The target is the tRNA-binding domain of methionine–tRNA ligase from Chlorobium limicola, and the binder is a 125-residue nanobody (VHH).

Target sequence: DFLKVDLRVATVLGAEKVKKAGKLLKLQLKVGTEARQVLAGIAQFYSPEEMVGKQVVLVANLAERTIRGEISQGMILAVEGADGRLCVVEPVGDEINGQQIQ

Starting nanobody sequence: QVQLVESGGGSVQAGGSLRLSCAASGSTSSIIVRGWFRQAPGKEREGVAALFTTSDYTYYANSVKGRFTVSLDNAKNTVYLQMNSLKPEDTALYYCAALALVITPGGRLKQEVYWGQGTQVTVSA

The two are predicted to dock like this:
Amino acid sequence: DFLKVDLRVATVLGAEKVKKAGKLLKLQLKVGTEARQVLAGIAQFYSPEEMVGKQVVLVANLAERTIRGEISQGMILAVEGADGRLCVVEPVGDEINGQQIQ
Amino acid sequence: QVQLVESGGGSVQAGGSLRLSCAASGSTSSIIVRGWFRQAPGKEREGVAALFTTSDYTYYANSVKGRFTVSLDNAKNTVYLQMNSLKPEDTALYYCAALALVITPGGRLKQEVYWGQGTQVTVSA
């Protein structure tokens, strides 16, 4: 059951750096008609500006966590690229916001 | 394709420790979750522990919290399960599992689950 994660396409509505946590971005995501806040350790590779508008993959069935005083309601997926940097997984094809990845 | 090979199982007395290893090979860059399941005779398979590749998020079954630790060595592409304070109830066949995110020929994302062959852990009273 924990390996059957609920993966959803989400759209980044807003992003900002987290004070005193230089590796974290705080993301406001739209998932279908819901909104979620998620913290992601991608600030070394992505600016807030380049994240806004992206479609990302959200792990939607994780318990809330508090990280550095901020609530995180899931996580977005990233992989390590060939050059060693993190690359956010971005849906392609006919996926749309809120869709579950089967 | 991902291949998973477990090792480290065996017999141990209650209170003892074992460390299981799971080496991954093949197209491992697509793996997003690695974890351990177990199945005792006559019981349903249950999740034991897991970690996400690019975060410090971990999961543990309530029955093993505080006793088991999952960790990842990226350089060796190997996930470990350190099992301490073992109990007879931990006796089971332990499987390594990996969840990968792959692209289908139609361009859609799909989840793929890969399993190892299992390694037996036996804890005697």
């Amino acid at each position: 059951d924990f390996l059957k994660v609920d993966l959803r396409v989400a759209t980044v509505l807003g992003a900002e750096k987290v004070k005193k946590a230089g590796k974290l971005l705080k993301l406001q995501l739209k998932v279908g008609t819901e909104a979620r806040q998620v913290l992601a350790g991608i600030a070394q590779f992505y600016s807030p500006e380049e994240m806004v508008g992206k479609q990302v993959v959200l792990v939607a069935n994780l318990a809330e966590r508090t990280i550095r005083g901020e609530i995180s309601q899931g996580m977005i997926l990233a992989v390590e690229g060939a050059d060693g940097r993190l690359c956010v997984v971005e849906p392609v094809g006919d996926e749309i916001n809120g869709q579950q990845i089967q | 394709q991902v291949q998973l090979v477990e090792s480290g199982g065996g017999s141990v007395q209650a209170g003892g420790s074992l460390r299981l290893s799971c080496a991954a090979s093949g197209s491992t860059s697509s793996i997003i979750v690695r974890g351990w399941f177990r199945q005792a005779p006559g019981k349903e398979r249950e999740g034991v522990a897991a970690l996400f590749t690019t975060s410090d998020y971990t999961y543990y079954a309530n029955s093993v919290k505080g006793r088991f630790t999952v960790s990842l060595d990226n350089a060796k592409n190997t996930v470990y399960l350190q099992m301490n304070s073992l109990k007879p109830e931990d006796t089971a066949l332990y499987y390594c599992a990996a969840l990968a995110l792959v692209i289908t020929p139609g361009g859609r994302l799909k989840q793929e689950v890969y399993w190892g062959q299992g390694t037996q852990v036996t804890v005697s009273a």

The site spans strands and loops of the target, including its N-terminal stretch from Phe2 to Leu7, a hydrophobic surface around Val59, Met75 and Leu77, and residues near its C-terminus. The starting nanobody meets it with all three CDRs and framework Phe37, forming salt bridges to the target's Arg65 and Asp94. Numbering is sequential along each chain and follows no antibody scheme.

All structures and binding outcomes here are computed predictions, with no affinity measurements behind them. Each trial mutates the nanobody and is compared with the parent, the best design up to that point.

## Trial 1: Ile103Thr

Ile103Thr, in CDR3, comes out ahead in the prediction and is carried forward. Neither side chain makes a lasting contact with the target, so the interface does not explain the gain. A smaller, more polar residue may simply suit this part of the loop.

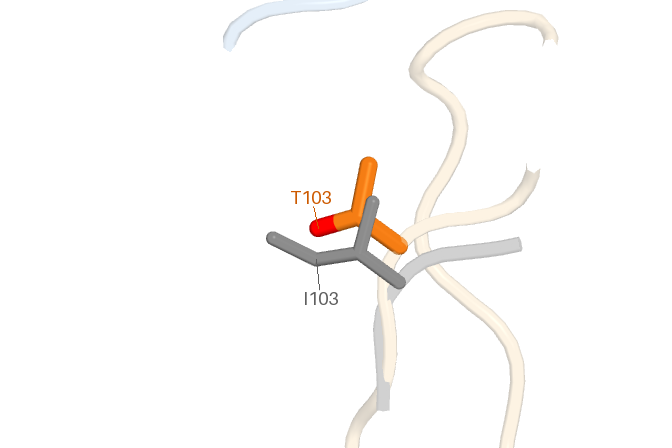
Ile103Thr, with no target residue close enough to draw; in the close-ups the old side chain is gray, the new one orange and target residues blue. These views use one predicted model apiece and draw its polar contacts as dashes; some don't hold up in repeat predictions, and the text doesn't count them.

## Trial 2: Gln111Arg

With Gln111Arg in CDR3, computed binding goes up, and this design becomes the parent. Like glutamine, arginine hydrogen-bonds to the backbone of the target's Val5 and Ile101 and lies against Leu7 and Gln102, although a main-chain hydrogen bond to Gln102 is absent from this model. Elsewhere, the binder's Val33 reaches target Phe2 and its Trp115 reaches target Leu3, while its Leu99 loses target Val5. Arginine's length and extra donor groups plausibly suit a site lined with backbone carbonyls.

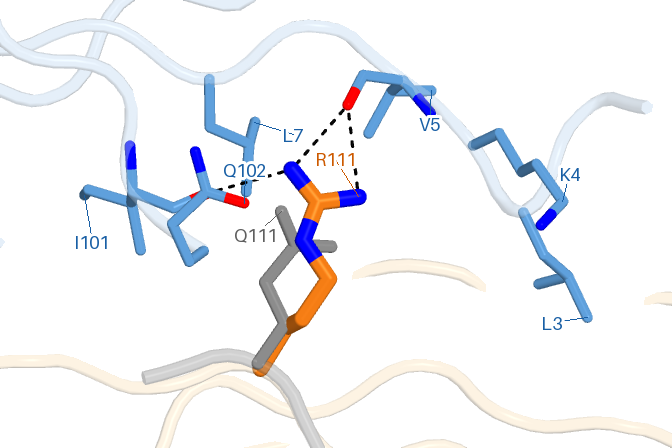
Gln111Arg with target Leu3, Lys4, Val5, Leu7, Ile101 and Gln102.

## Trial 3: Leu99Ile

Leu99Ile, in CDR3, scores level with the parent and is not kept. Leucine only grazes the target's Leu3 and Val5, whereas isoleucine rests against Leu3. The binder's Val113 also gains target Leu3, and its Phe52 gains target Leu77, but these added contacts bring no predicted benefit.

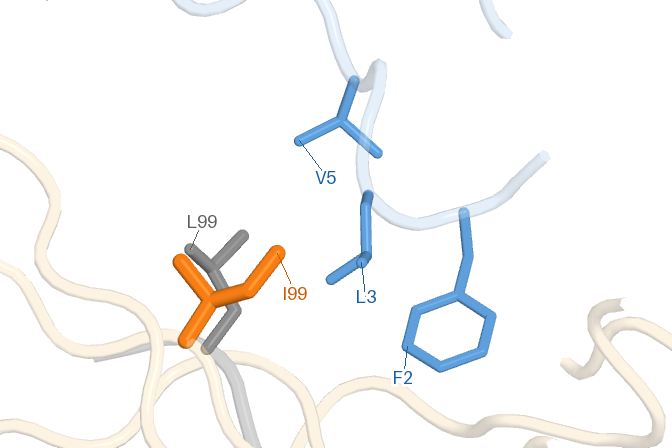
Leu99Ile with target Phe2, Leu3 and Val5.

## Trial 4: Gly107Ser

Computed binding is essentially unchanged by Gly107Ser in CDR3, so the parent stands. Glycine skims the target's Val92, and serine just as lightly brushes Gly93 and Glu95. The binder's Phe52 again picks up target Leu77. Position 107 appears peripheral, with room for a small side chain but little for it to engage.

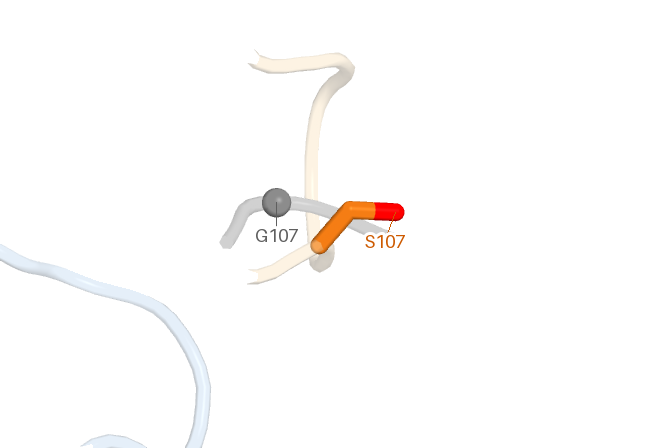
Gly107Ser, with no target residue near enough to be shown.

## Trial 5: Thr53Pro

Thr53Pro, in CDR2, scores above the parent and replaces it. Neither residue holds a contact with the target. The neighboring Phe52 gains target Leu77, but it also does so in trials 3 and 4 without benefit, so that contact is an insufficient explanation. Proline may instead stiffen the loop between two binder residues that do touch the target, Phe52 and Thr54.

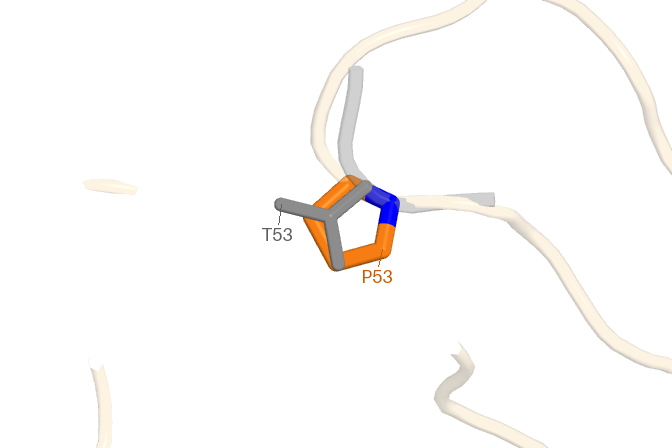
Thr53Pro, with no target residue within drawing range.

## Trial 6: Arg111Leu

Arg111Leu falls far behind in the prediction and is discarded. In the current parent, this CDR3 arginine hydrogen-bonds to the backbone of the target's Leu3, Val5 and Ile101, lies against Leu7 and Gln102, and pairs its main chain with that of Gln102. With leucine, the nanobody cannot be placed reliably on the target. A branched hydrocarbon offers no side-chain hydrogen bonds and probably fits poorly among these polar backbone groups.

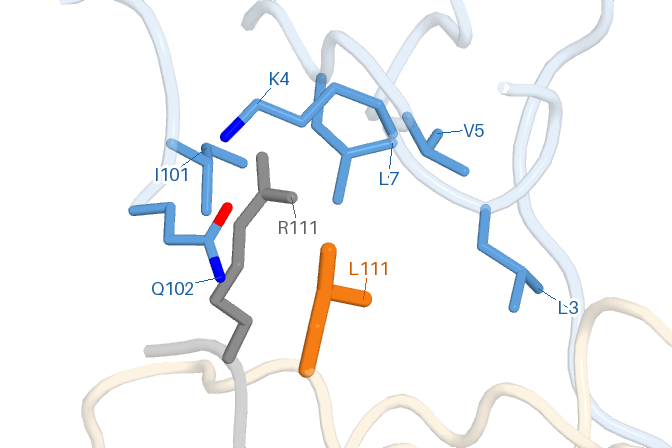
Arg111Leu with target Leu3, Lys4, Val5, Leu7, Ile101 and Gln102.

## Trial 7: Phe52Met

Computed binding drops sharply with Phe52Met in CDR2, and phenylalanine stays. Its ring covers the target's Val59, Met75 and Leu77, while methionine reaches only Val59 and Met75. The binder's Tyr57 also loses target Arg65, and its Arg111 loses the main-chain bond to target Gln102. A flexible chain seems unable to fill this hydrophobic patch as a broad, rigid ring does.

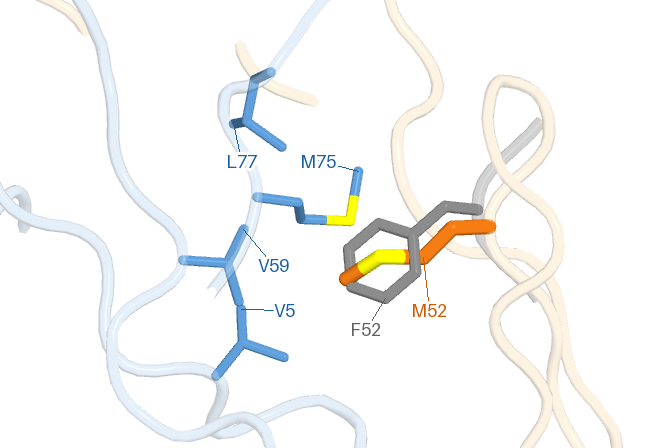
Phe52Met with target Val5, Val59, Met75 and Leu77.

## Trial 8: Arg108Lys

Arg108Lys, in CDR3, comes out about even in the prediction and is not adopted. Arginine forms a salt bridge with the target's Asp94; lysine gives this up and lies against Glu95. That particular bridge therefore looks dispensable, at least when a positive charge remains beside this acidic loop.

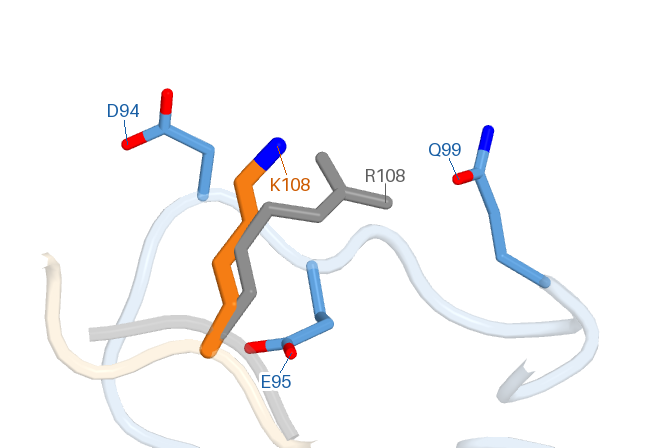
Arg108Lys with target Asp94, Glu95 and Gln99.

## Trial 9: Val33Leu

Val33Leu, in CDR1, raises computed binding and gives the new parent. Valine touches the target's Phe2, and leucine contacts both Phe2 and Leu3. The extra carbon plausibly lets it bridge these two nonpolar side chains and bury more hydrophobic surface.

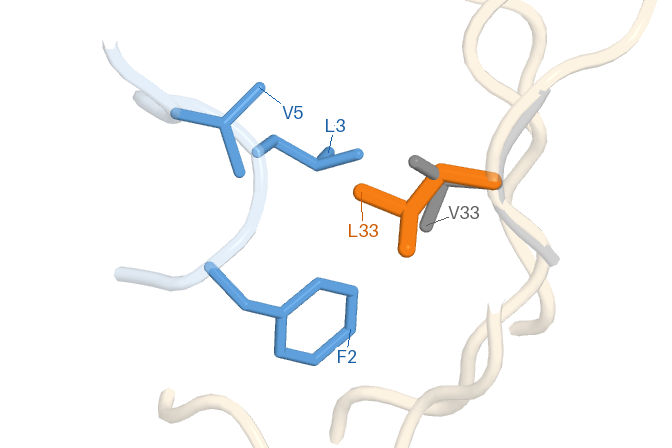
Val33Leu with target Phe2, Leu3 and Val5.

## Trial 10: Arg111Leu

Arg111Leu, now made on the parent carrying Leu33, scores far below it and is dropped. As before, no dependable binding arrangement emerges to replace arginine's hydrogen bonds to the target's Leu3, Val5 and Ile101 backbone. The added hydrophobic contact in CDR1 does not compensate.

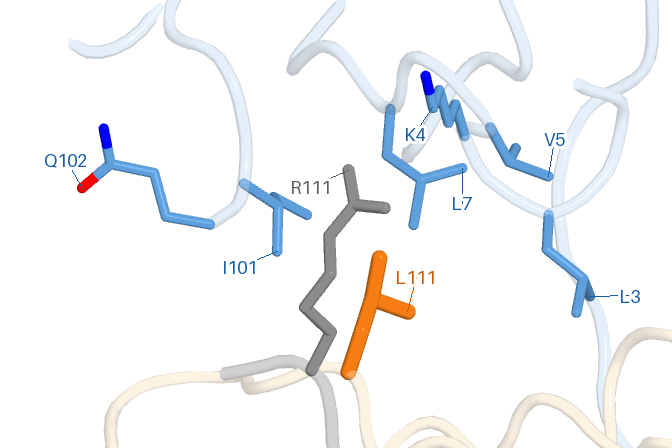
Arg111Leu beside target Leu3, Lys4, Val5, Leu7, Ile101 and Gln102.

## Trial 11: Arg111Gln

Reverting with Arg111Gln lowers computed binding, so arginine is retained. Glutamine keeps the contacts with the target's Leu7 and Gln102 and the hydrogen bonds to the Ile101 and Gln102 backbone, but loses those to Leu3 and Val5. The binder's Leu99 regains target Val5. The result agrees with trial 2 and suggests that arginine better links the two ends of the target chain.

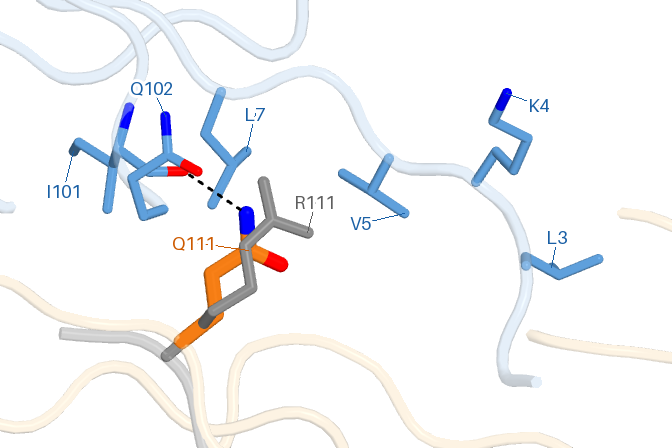
Arg111Gln with target Leu3, Lys4, Val5, Leu7, Ile101 and Gln102.

## Trial 12: Leu101Lys

Leu101Lys, in CDR3, comes out far behind in the prediction and is rejected. The binder's leucine sits against the target's Leu7, whereas the lysine variant yields no trustworthy model of the complex. The target's Leu77, Val89 and Ile101 are also nearby, so the likely cost is a charge placed in nonpolar surroundings.

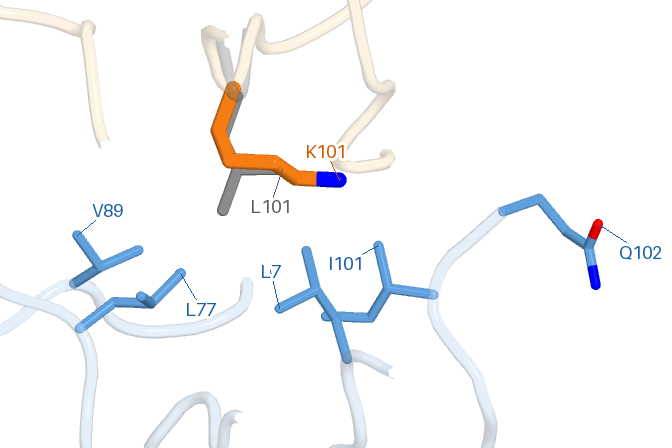
Leu101Lys with target Leu7, Leu77, Val89, Ile101 and Gln102.

## Trial 13: Gly35Phe

Gly35Phe, in CDR1, scores below the parent, which is kept. Glycine is only marginally in contact with the target's Phe2, while the new ring presses against Phe2 and Leu3. However, the binder's Leu33 shifts from target Phe2 to Val5, its Tyr59 shifts from target Phe2 to Leu62, and its Leu101 loses target Leu7. The ring apparently crowds the space Phe2 occupies, disturbing existing contacts as it makes its own.

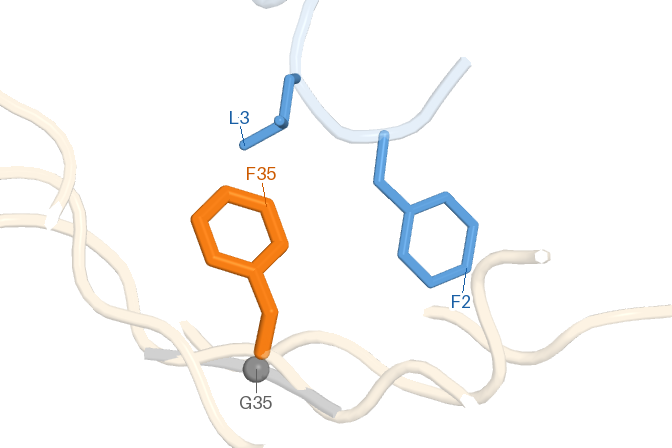
Gly35Phe with target Phe2 and Leu3.

## Trial 14: Tyr57Gln

Computed binding goes down with Tyr57Gln in CDR2, and the mutation is set aside. Tyrosine spans the target's Leu62, Arg65 and Met75, but glutamine retains only Arg65. The binder's Tyr59 picks up target Leu62, while its Leu33, Ser55 and Leu101 lose target Phe2, Met75 and Leu7, respectively. A narrower, polar side chain probably covers this largely nonpolar surface less well.

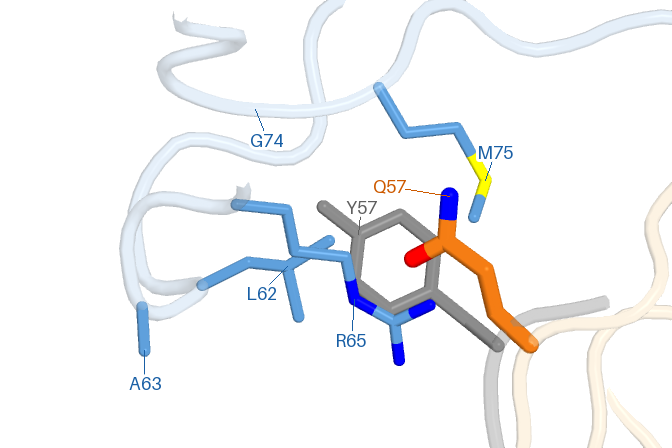
Tyr57Gln with target Leu62, Ala63, Arg65, Gly74 and Met75.

## Trial 15: Phe52Leu

Phe52Leu scores far below the parent and is not carried forward. Leucine keeps the target's Met75 but loses Val59 and Leu77, and the binder's Arg111 again loses its main-chain bond to target Gln102. Together with methionine, this suggests that hydrophobicity alone is not enough at this CDR2 position and that size and shape matter.

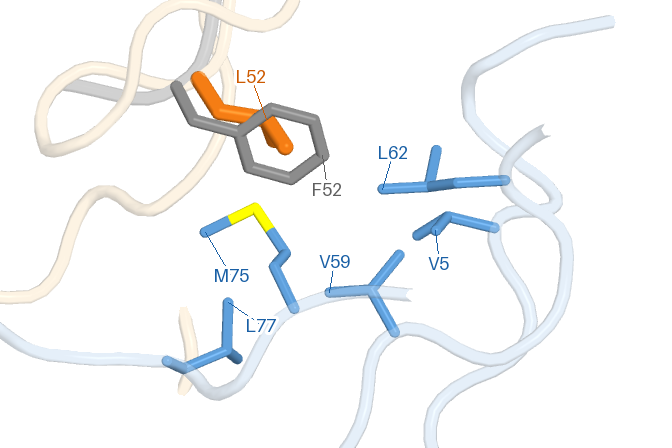
Phe52Leu with target Val5, Val59, Leu62, Met75 and Leu77.

## Trial 16: Phe52Gly

With Phe52Gly, computed binding falls steeply, and the parent is unchanged. Glycine has no side chain to cover the target's Val59, Met75 and Leu77, and the prediction no longer settles on a bound position. This fits a role for the ring as an anchor of the interface.

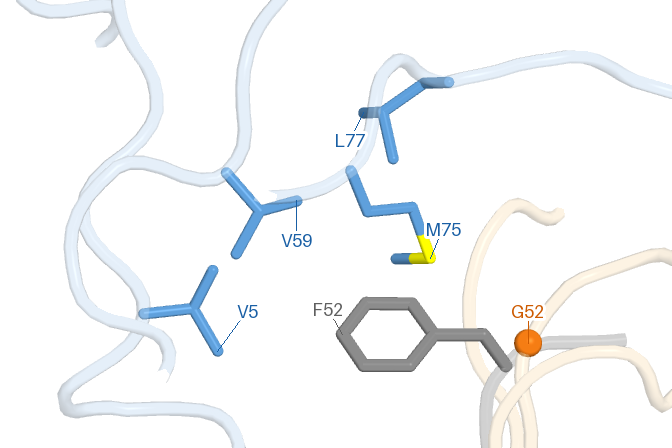
Phe52Gly with target Val5, Val59, Met75 and Leu77.

## Trial 17: Arg111Thr

Arg111Thr comes out behind in the prediction and is not kept. Threonine still touches the target's Gln102 and preserves the main-chain bond to it, but appears too short to reach Leu7 or the backbone of Leu3, Val5 and Ile101. The binder's Leu101 moves from target Leu7 to Val89. Threonine fares less badly than leucine despite losing these hydrogen bonds, perhaps because a small polar group is easier to accommodate here.

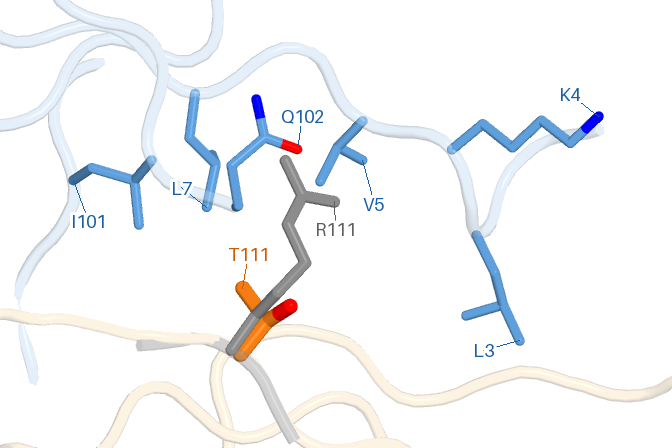
Arg111Thr with target Leu3, Lys4, Val5, Leu7, Ile101 and Gln102.

## Trial 18: Arg111Pro

Arg111Pro sends computed binding far down, and arginine remains. The variant has no reliably modelled placement on the target. Proline cannot replace arginine's hydrogen bonds to the target's Leu3, Val5 and Ile101, and its missing backbone NH and constrained ring may also disrupt main-chain pairing with Gln102.

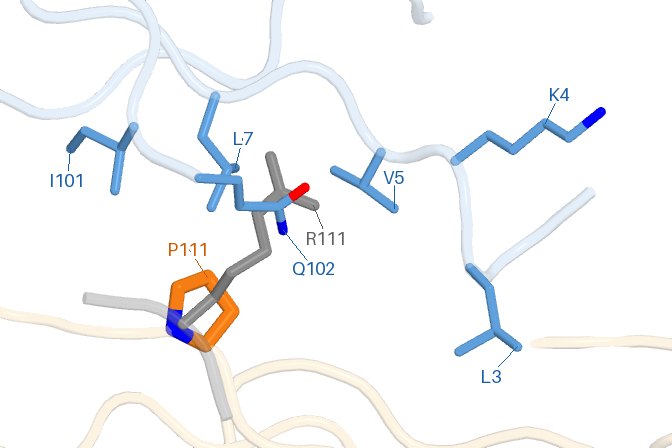
Arg111Pro with target Leu3, Lys4, Val5, Leu7, Ile101 and Gln102.

## Final design

The best design is the one from trial 9, carrying Val33Leu + Thr53Pro + Ile103Thr + Gln111Arg. It scores far above the starting nanobody in the prediction, and its interface is modelled with moderate confidence.

Final nanobody sequence: QVQLVESGGGSVQAGGSLRLSCAASGSTSSIILRGWFRQAPGKEREGVAALFPTSDYTYYANSVKGRFTVSLDNAKNTVYLQMNSLKPEDTALYYCAALALVTTPGGRLKREVYWGQGTQVTVSA

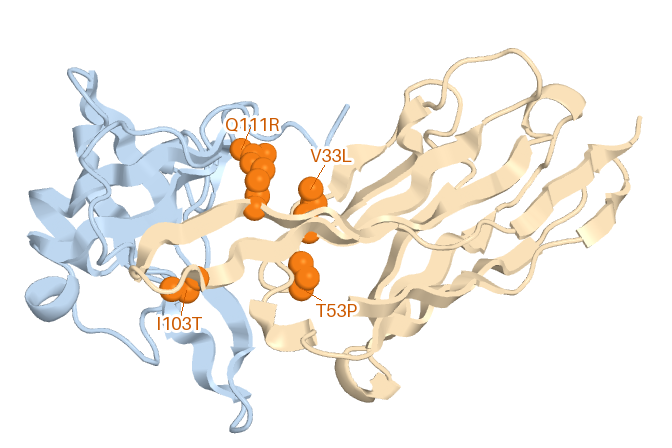
The final complex, with the target pale blue, the binder pale orange and side chains that differ from the start as orange spheres.

## What the target favors

The predictions favor two anchors on the binder: an aromatic ring at position 52, covering target Val59, Met75 and Leu77, and a long hydrogen-bond donor at 111, where arginine ties together the backbone of target Leu3, Val5 and Ile101. Around these, they favor leucine at 33 against target Phe2 and Leu3, tyrosine at 57 across target Leu62, Arg65 and Met75, and a nonpolar residue at 101 beside target Leu7. Pro53 and Thr103 appear to help indirectly, while binder positions 99, 107 and 108 tolerate the modest changes tried. The binder's Phe37, Thr54, Asp56 and Leu109 also contact the target, but their importance is untested.

The predictions argue against smaller, nonaromatic residues at binder position 52, shorter or nonpolar ones at 111, lysine at 101, glutamine at 57 and a bulky ring at 35. Extra contacts alone do not ensure a predicted gain, especially when they displace existing ones.